Designing a minibinder against ribonuclease VapC49

The surface in question on ribonuclease VapC49, from Mycobacterium tuberculosis, brings together the start of the chain, one face of an early helix and a loop near the C-terminus, with small contributions from a strand and another helix. Much of it is nonpolar, with a few charged side chains.

Target sequence: MPLVYFDASAFVKLLTTETGSSLASALWDGCDAALSSRLAYPEVRAALAAAARNHDLTESELADAERDWEDFWAATRPVELTATVEQHAGHLARAHALRGADAVHLASALAVGDPGLVVAVWDRRLHTGAHAAGCRVAPAQLDP

The 64-residue starting minibinder: DEKIKKKVFSQLLFFGEIGLWLKSDKVDEKRKELIKEAEEVGLEEKDIKEAKEKLKIHEKKFKN

Each variant is made from and compared with the reference, the best design so far, which at first is the starting sequence. All structures and outcomes here are computed predictions, untested by experiment.

1. What is the call on I4V, I18V and K26E together: keep, cut or indifferent? Prediction: indifferent; binding is about flat. Binder positions 4 and 18 in helix 1 each lose a carbon, and position 26 in helix 2 reverses its charge. Neither design can be placed reliably on the target, so contacts offer no explanation. The start remains the reference.

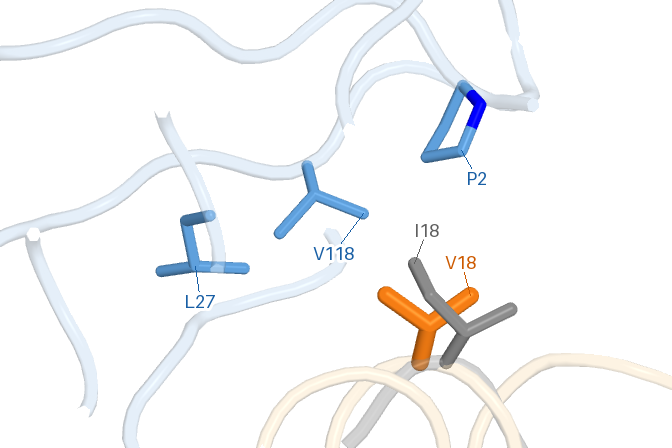
I18V with target P2, L27 and V118; in the close-ups the old side chain is gray, the new one orange and target residues blue. The close-ups each come from a single predicted structure, whose polar contacts are dashed; the text counts only contacts that most of the models share.

2. If we introduce L22P, should we expect the binder to improve? Prediction: no, expect a decline. Proline restricts the backbone and may ill suit the binder loop after helix 1, but there is no dependable pose to check this against.

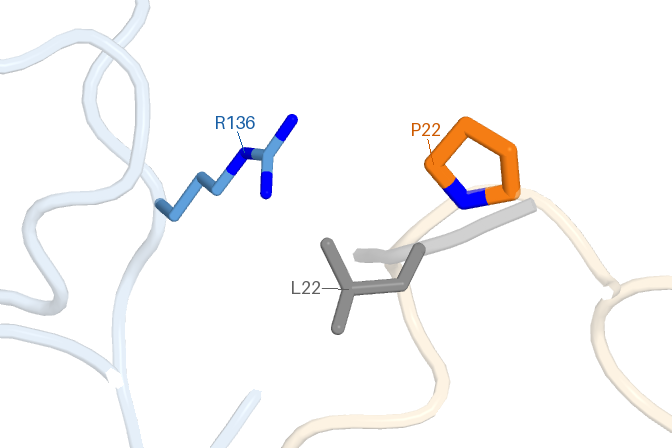
L22P with target R136.

3. What is the binding outcome of L12I, G16L and W21Q? Prediction: a reduction. Binder helix 1 gains a beta-branched residue, adds bulk at a glycine and loses an aromatic ring. Placement stays uncertain, and no single substitution can be blamed.

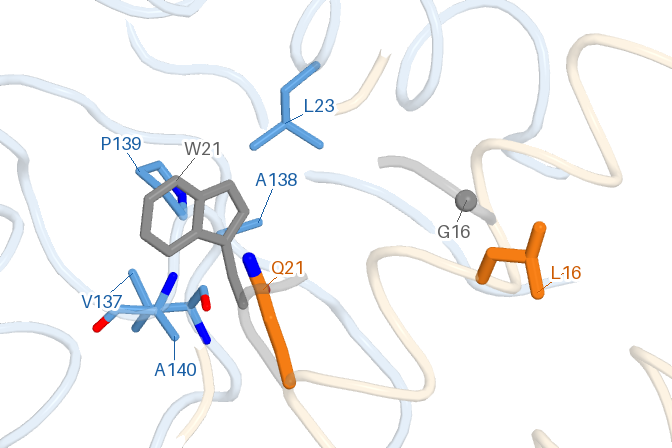
W21Q and G16L, the old binder laid onto the new pose, with target L23 and V137 through A140.

4. Does H58R do anything to binding at all? Prediction: yes, it weakens it. A longer, positively charged side chain replaces histidine in binder helix 3. With neither design docked convincingly, the cause is unclear.

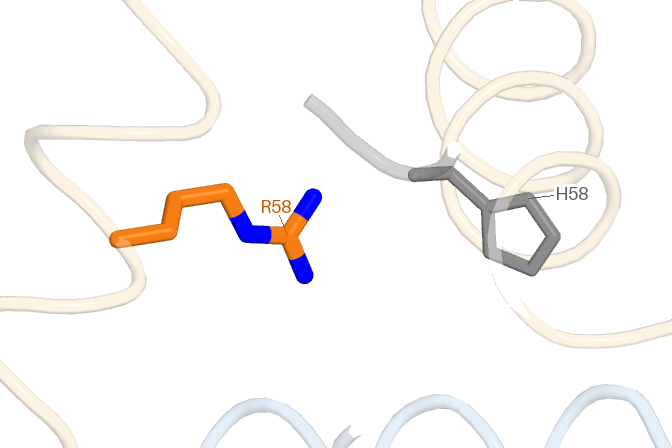
H58R, the old binder laid onto the new pose, with no target residue close enough to draw.

5. Does L20F raise, lower or preserve binding to the target? Prediction: it lowers it. A larger, aromatic side chain enters late in binder helix 1, and again no reliable pose explains the result. The start is still the reference.

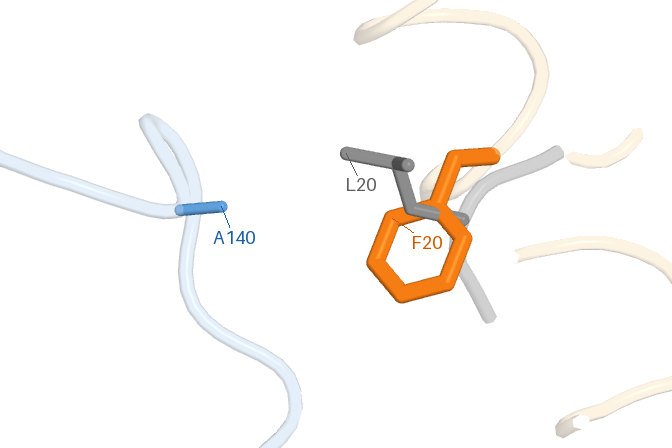
L20F with target A140.

6. Keep, cut or indifferent: what is the call on L22E? Prediction: keep; binding improves. Where the leucine design has no settled placement, the binder now docks with E22, in its loop, forming a salt bridge to target R136. This charge pairing, which neither leucine nor proline can offer, plausibly helps locate the binder. The variant becomes the reference.

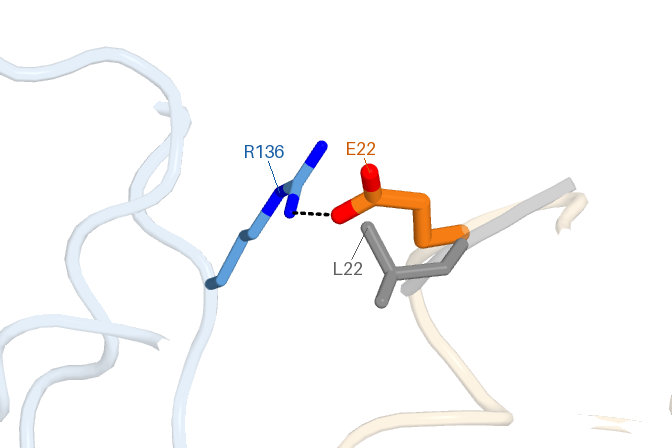
L22E with target R136.

7. If we introduce H58R into this reference, should we expect improvement? Prediction: yes, improvement is expected. Neither histidine nor arginine at this helix 3 position holds a steady contact with the target, so the interface does not explain the gain. The same substitution is unfavorable in variant 4, showing that its effect depends on the rest of the sequence. The reference now carries L22E and H58R.

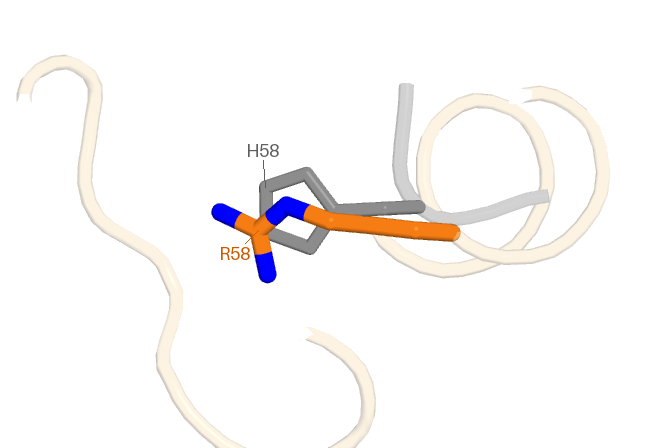
H58R, with no target residue close enough to draw.

8. What is the binding outcome of F15V? Prediction: no meaningful shift. F15 in binder helix 1 rests against target M1. Valine gives up that contact, while binder I18 gains packing against target L27 and V118, which may compensate. The reference keeps F15.

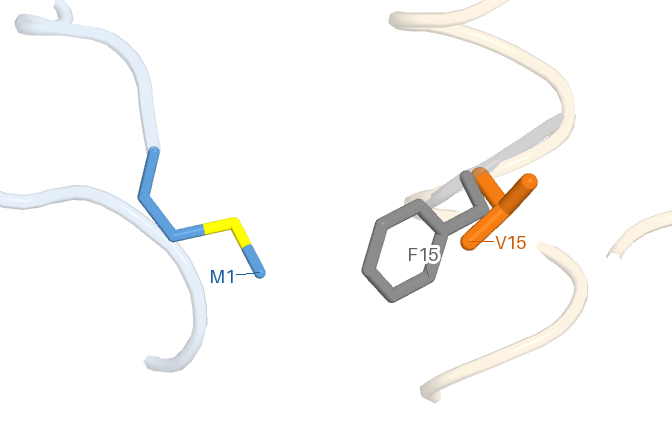
F15V with target M1.

9. Does S10Y affect binding at all? Prediction: yes, it weakens it greatly. S10 in binder helix 1 only grazes target A26 and D29, and with tyrosine the binder has no reliable placement. There is probably too little room for a ring so near the target helix.

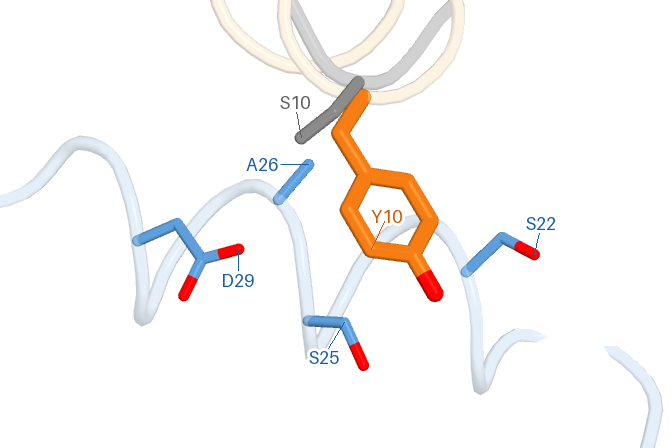
S10Y with target S22, S25, A26 and D29.

10. Does E17R raise, lower or preserve binding? Prediction: it lowers it sharply. E17 in binder helix 1 lies against target L23, A138 and P139 and hydrogen-bonds to the backbone of A140. With arginine the pose becomes uncertain. A carboxylate can accept a hydrogen bond from a backbone NH, whereas arginine's side chain is a donor, which may explain the loss.

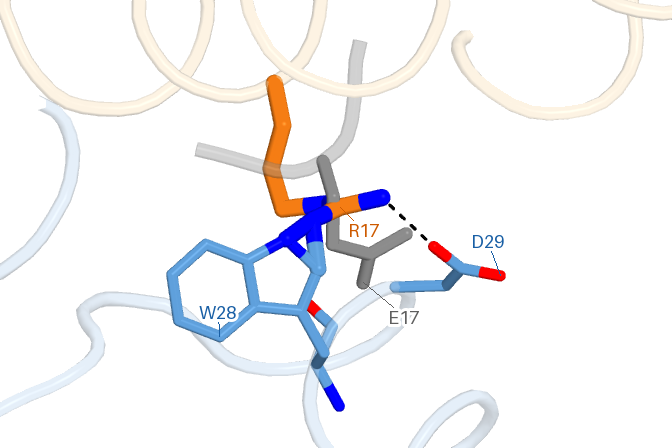
E17R, the old binder laid onto the new pose, with target W28 and D29.

11. What is the call on L13V, E17W and L20F together: keep, cut or indifferent? Prediction: cut; binding worsens greatly. In the reference's helix 1, L13 nestles against target S22 and L23, E17 bonds to the target backbone, and L20 brushes target A140. The variant has no dependable pose. Losing glutamate is a plausible cause, but the three effects cannot be separated.

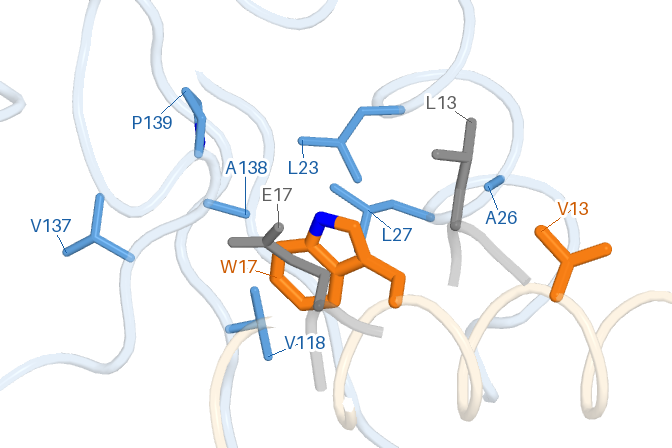
E17W and L13V with target L23, A26, L27, V118 and V137 through P139.

12. If we introduce W21H, should the binder improve? Prediction: no, expect a decline. W21, at the end of binder helix 1, lies against target H131, R136 and V137, and hydrogen-bonds to the V137 backbone and, through its own backbone, to R136. Histidine keeps much of this but loses the H131 contact and the hydrogen bond to R136. Binder E22 also loses its salt bridge, although binder L13 gains contact with target A26. The smaller ring seems to anchor this end less well.

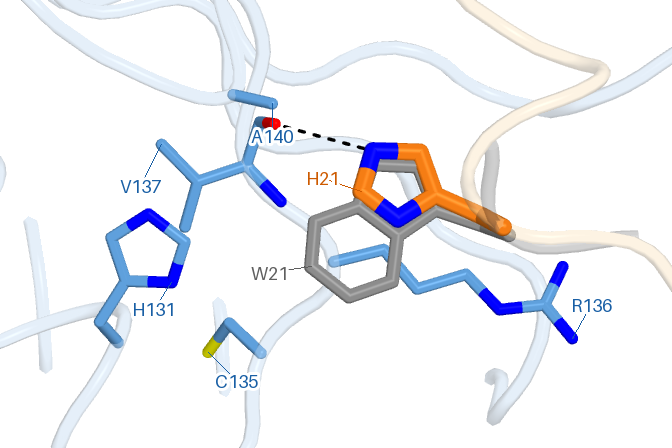
W21H with target H131, C135, R136, V137 and A140.

13. What is the binding outcome of S10V? Prediction: a large reduction. The binder serine's light touch on target A26 and D29 gives way to an uncertain pose. Valine is far smaller than tyrosine, suggesting that even modest added bulk, or the loss of serine's closely held hydroxyl, is poorly tolerated.

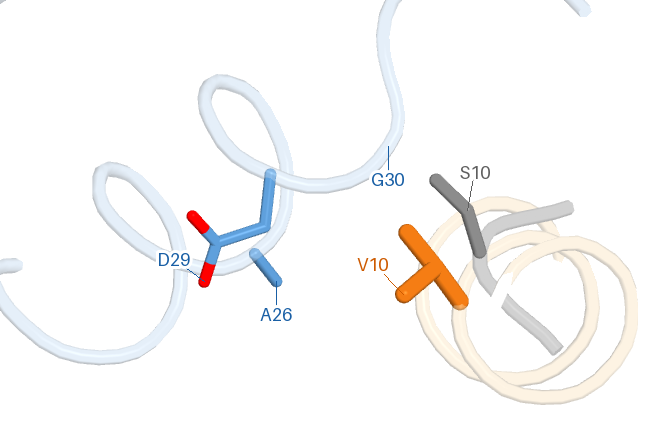
S10V, the old binder laid onto the new pose, with target A26, D29 and G30.

14. Does F15K do anything to binding? Prediction: yes, it weakens it severely. The binder loses the ring that meets target M1 and no longer docks convincingly. Since valine drops that contact at no evident cost, the likelier problem is lysine's charge beside a nonpolar patch.

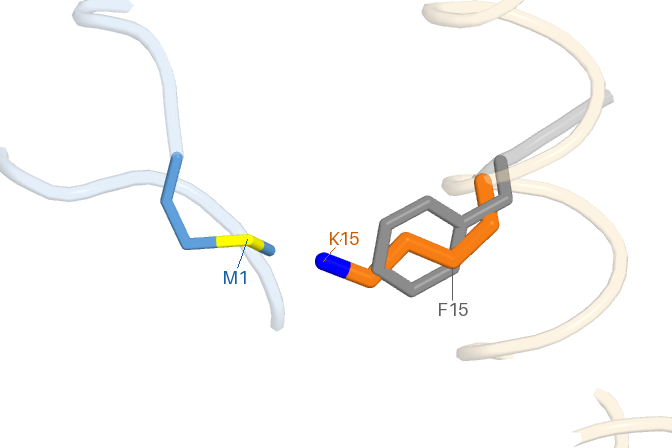
F15K with target M1.

15. Does E17I raise, lower or preserve binding? Prediction: it lowers it greatly. Isoleucine could in principle pack near target L23 as glutamate does, but its side chain cannot hydrogen-bond to target A140, and no reliable pose remains. Together with the arginine and tryptophan variants, this suggests that binder position 17 needs a hydrogen-bond acceptor.

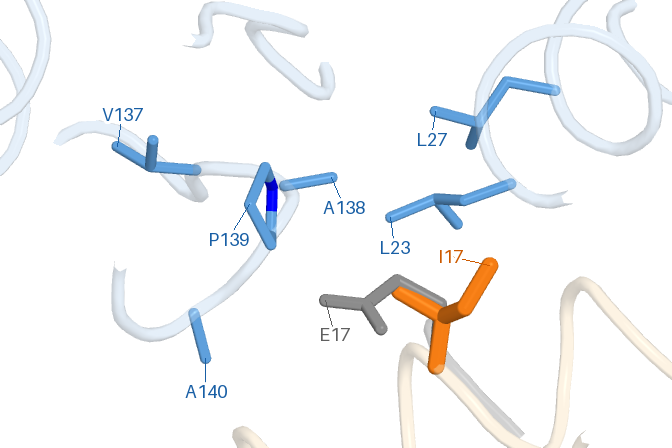
E17I with target L23, L27 and V137 through A140.

16. Keep, cut or indifferent: what is the call on F15Y, R31M and N64Q? Prediction: keep; binding improves greatly. Binder Y15 leans on target M1 just as phenylalanine does, retaining a ring suited to methionine and adding a hydroxyl. Binder positions 31, in helix 2, and 64, at the chain's end, have no lasting target contact before or after. The contacts do not account for the gain, and the credit belongs to the set. All three join the reference.

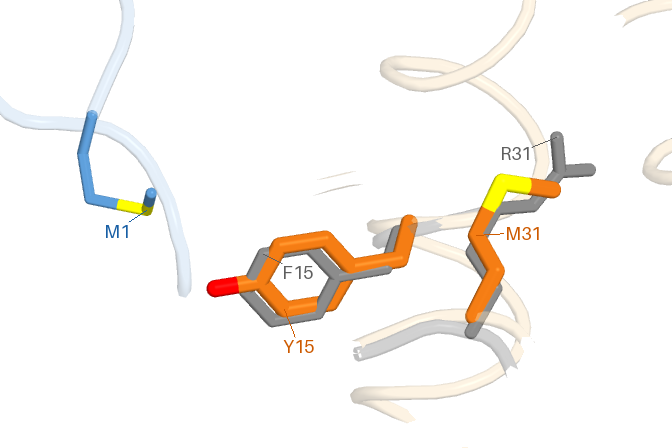
F15Y and R31M with target M1.

17. If we introduce W21F, should we expect the binder to improve? Prediction: no, expect a decline. Binder F21 retains the packing and backbone hydrogen bond with target R136 but loses contact with target H131 and V137, including the bond to the V137 backbone. Phenylalanine has no ring NH, and histidine has one but less reach, so tryptophan probably suits the site by supplying both. The reference keeps W21.

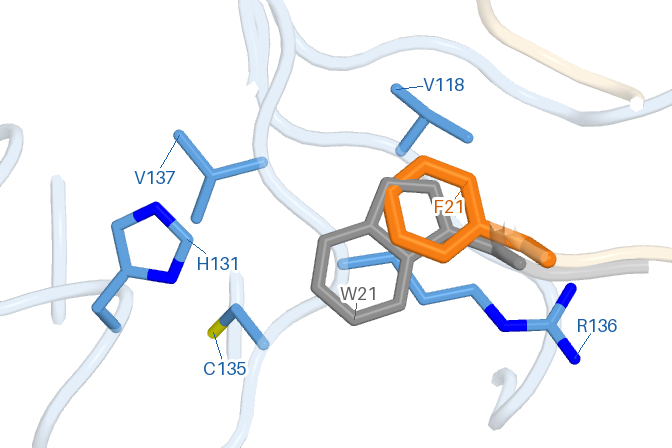
W21F with target V118, H131, C135, R136 and V137.

The best design is variant 16, which carries F15Y, L22E, R31M, H58R and N64Q and is predicted to bind far better than the start, with a confidently modelled interface.

Final sequence: DEKIKKKVFSQLLFYGEIGLWEKSDKVDEKMKELIKEAEEVGLEEKDIKEAKEKLKIREKKFKQ

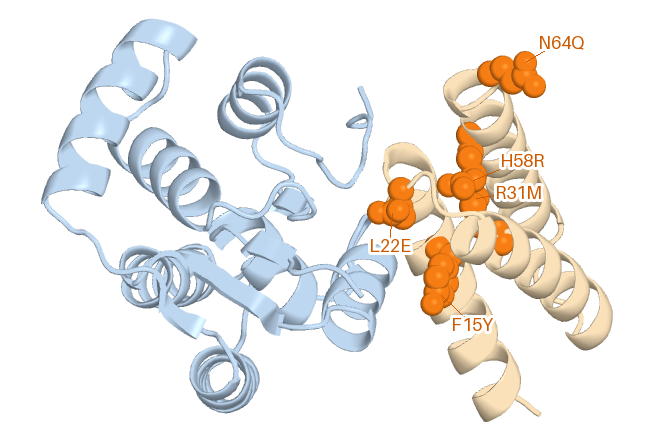
The whole final complex, with the target pale blue, the binder pale orange and side chains that differ from the start as orange spheres.

The predictions favor an interface carried by binder helix 1 and the loop after it. Nonpolar binder side chains cover the target's N-terminus and early helix: F9 meets target S22, L13 meets S22 and L23, F14 spans M1, P2, A26, L27 and G30, and I18 meets P2. None of these four is varied alone, so their preferences remain open.

Against the target's C-terminal loop, the predictions favor glutamate at binder position 17 for the A140 backbone, tryptophan at 21 for H131, R136 and V137, and glutamate at 22 for the charge of R136. They also favor a small serine at 10 and an uncharged side chain at 15, where the best design has tyrosine. Binder M31, R58 and Q64 come along without steady target contacts. The changes to avoid, by these predictions, are added bulk at 10, lysine at 15, loss of glutamate at 17, a smaller ring at 21 and proline at 22.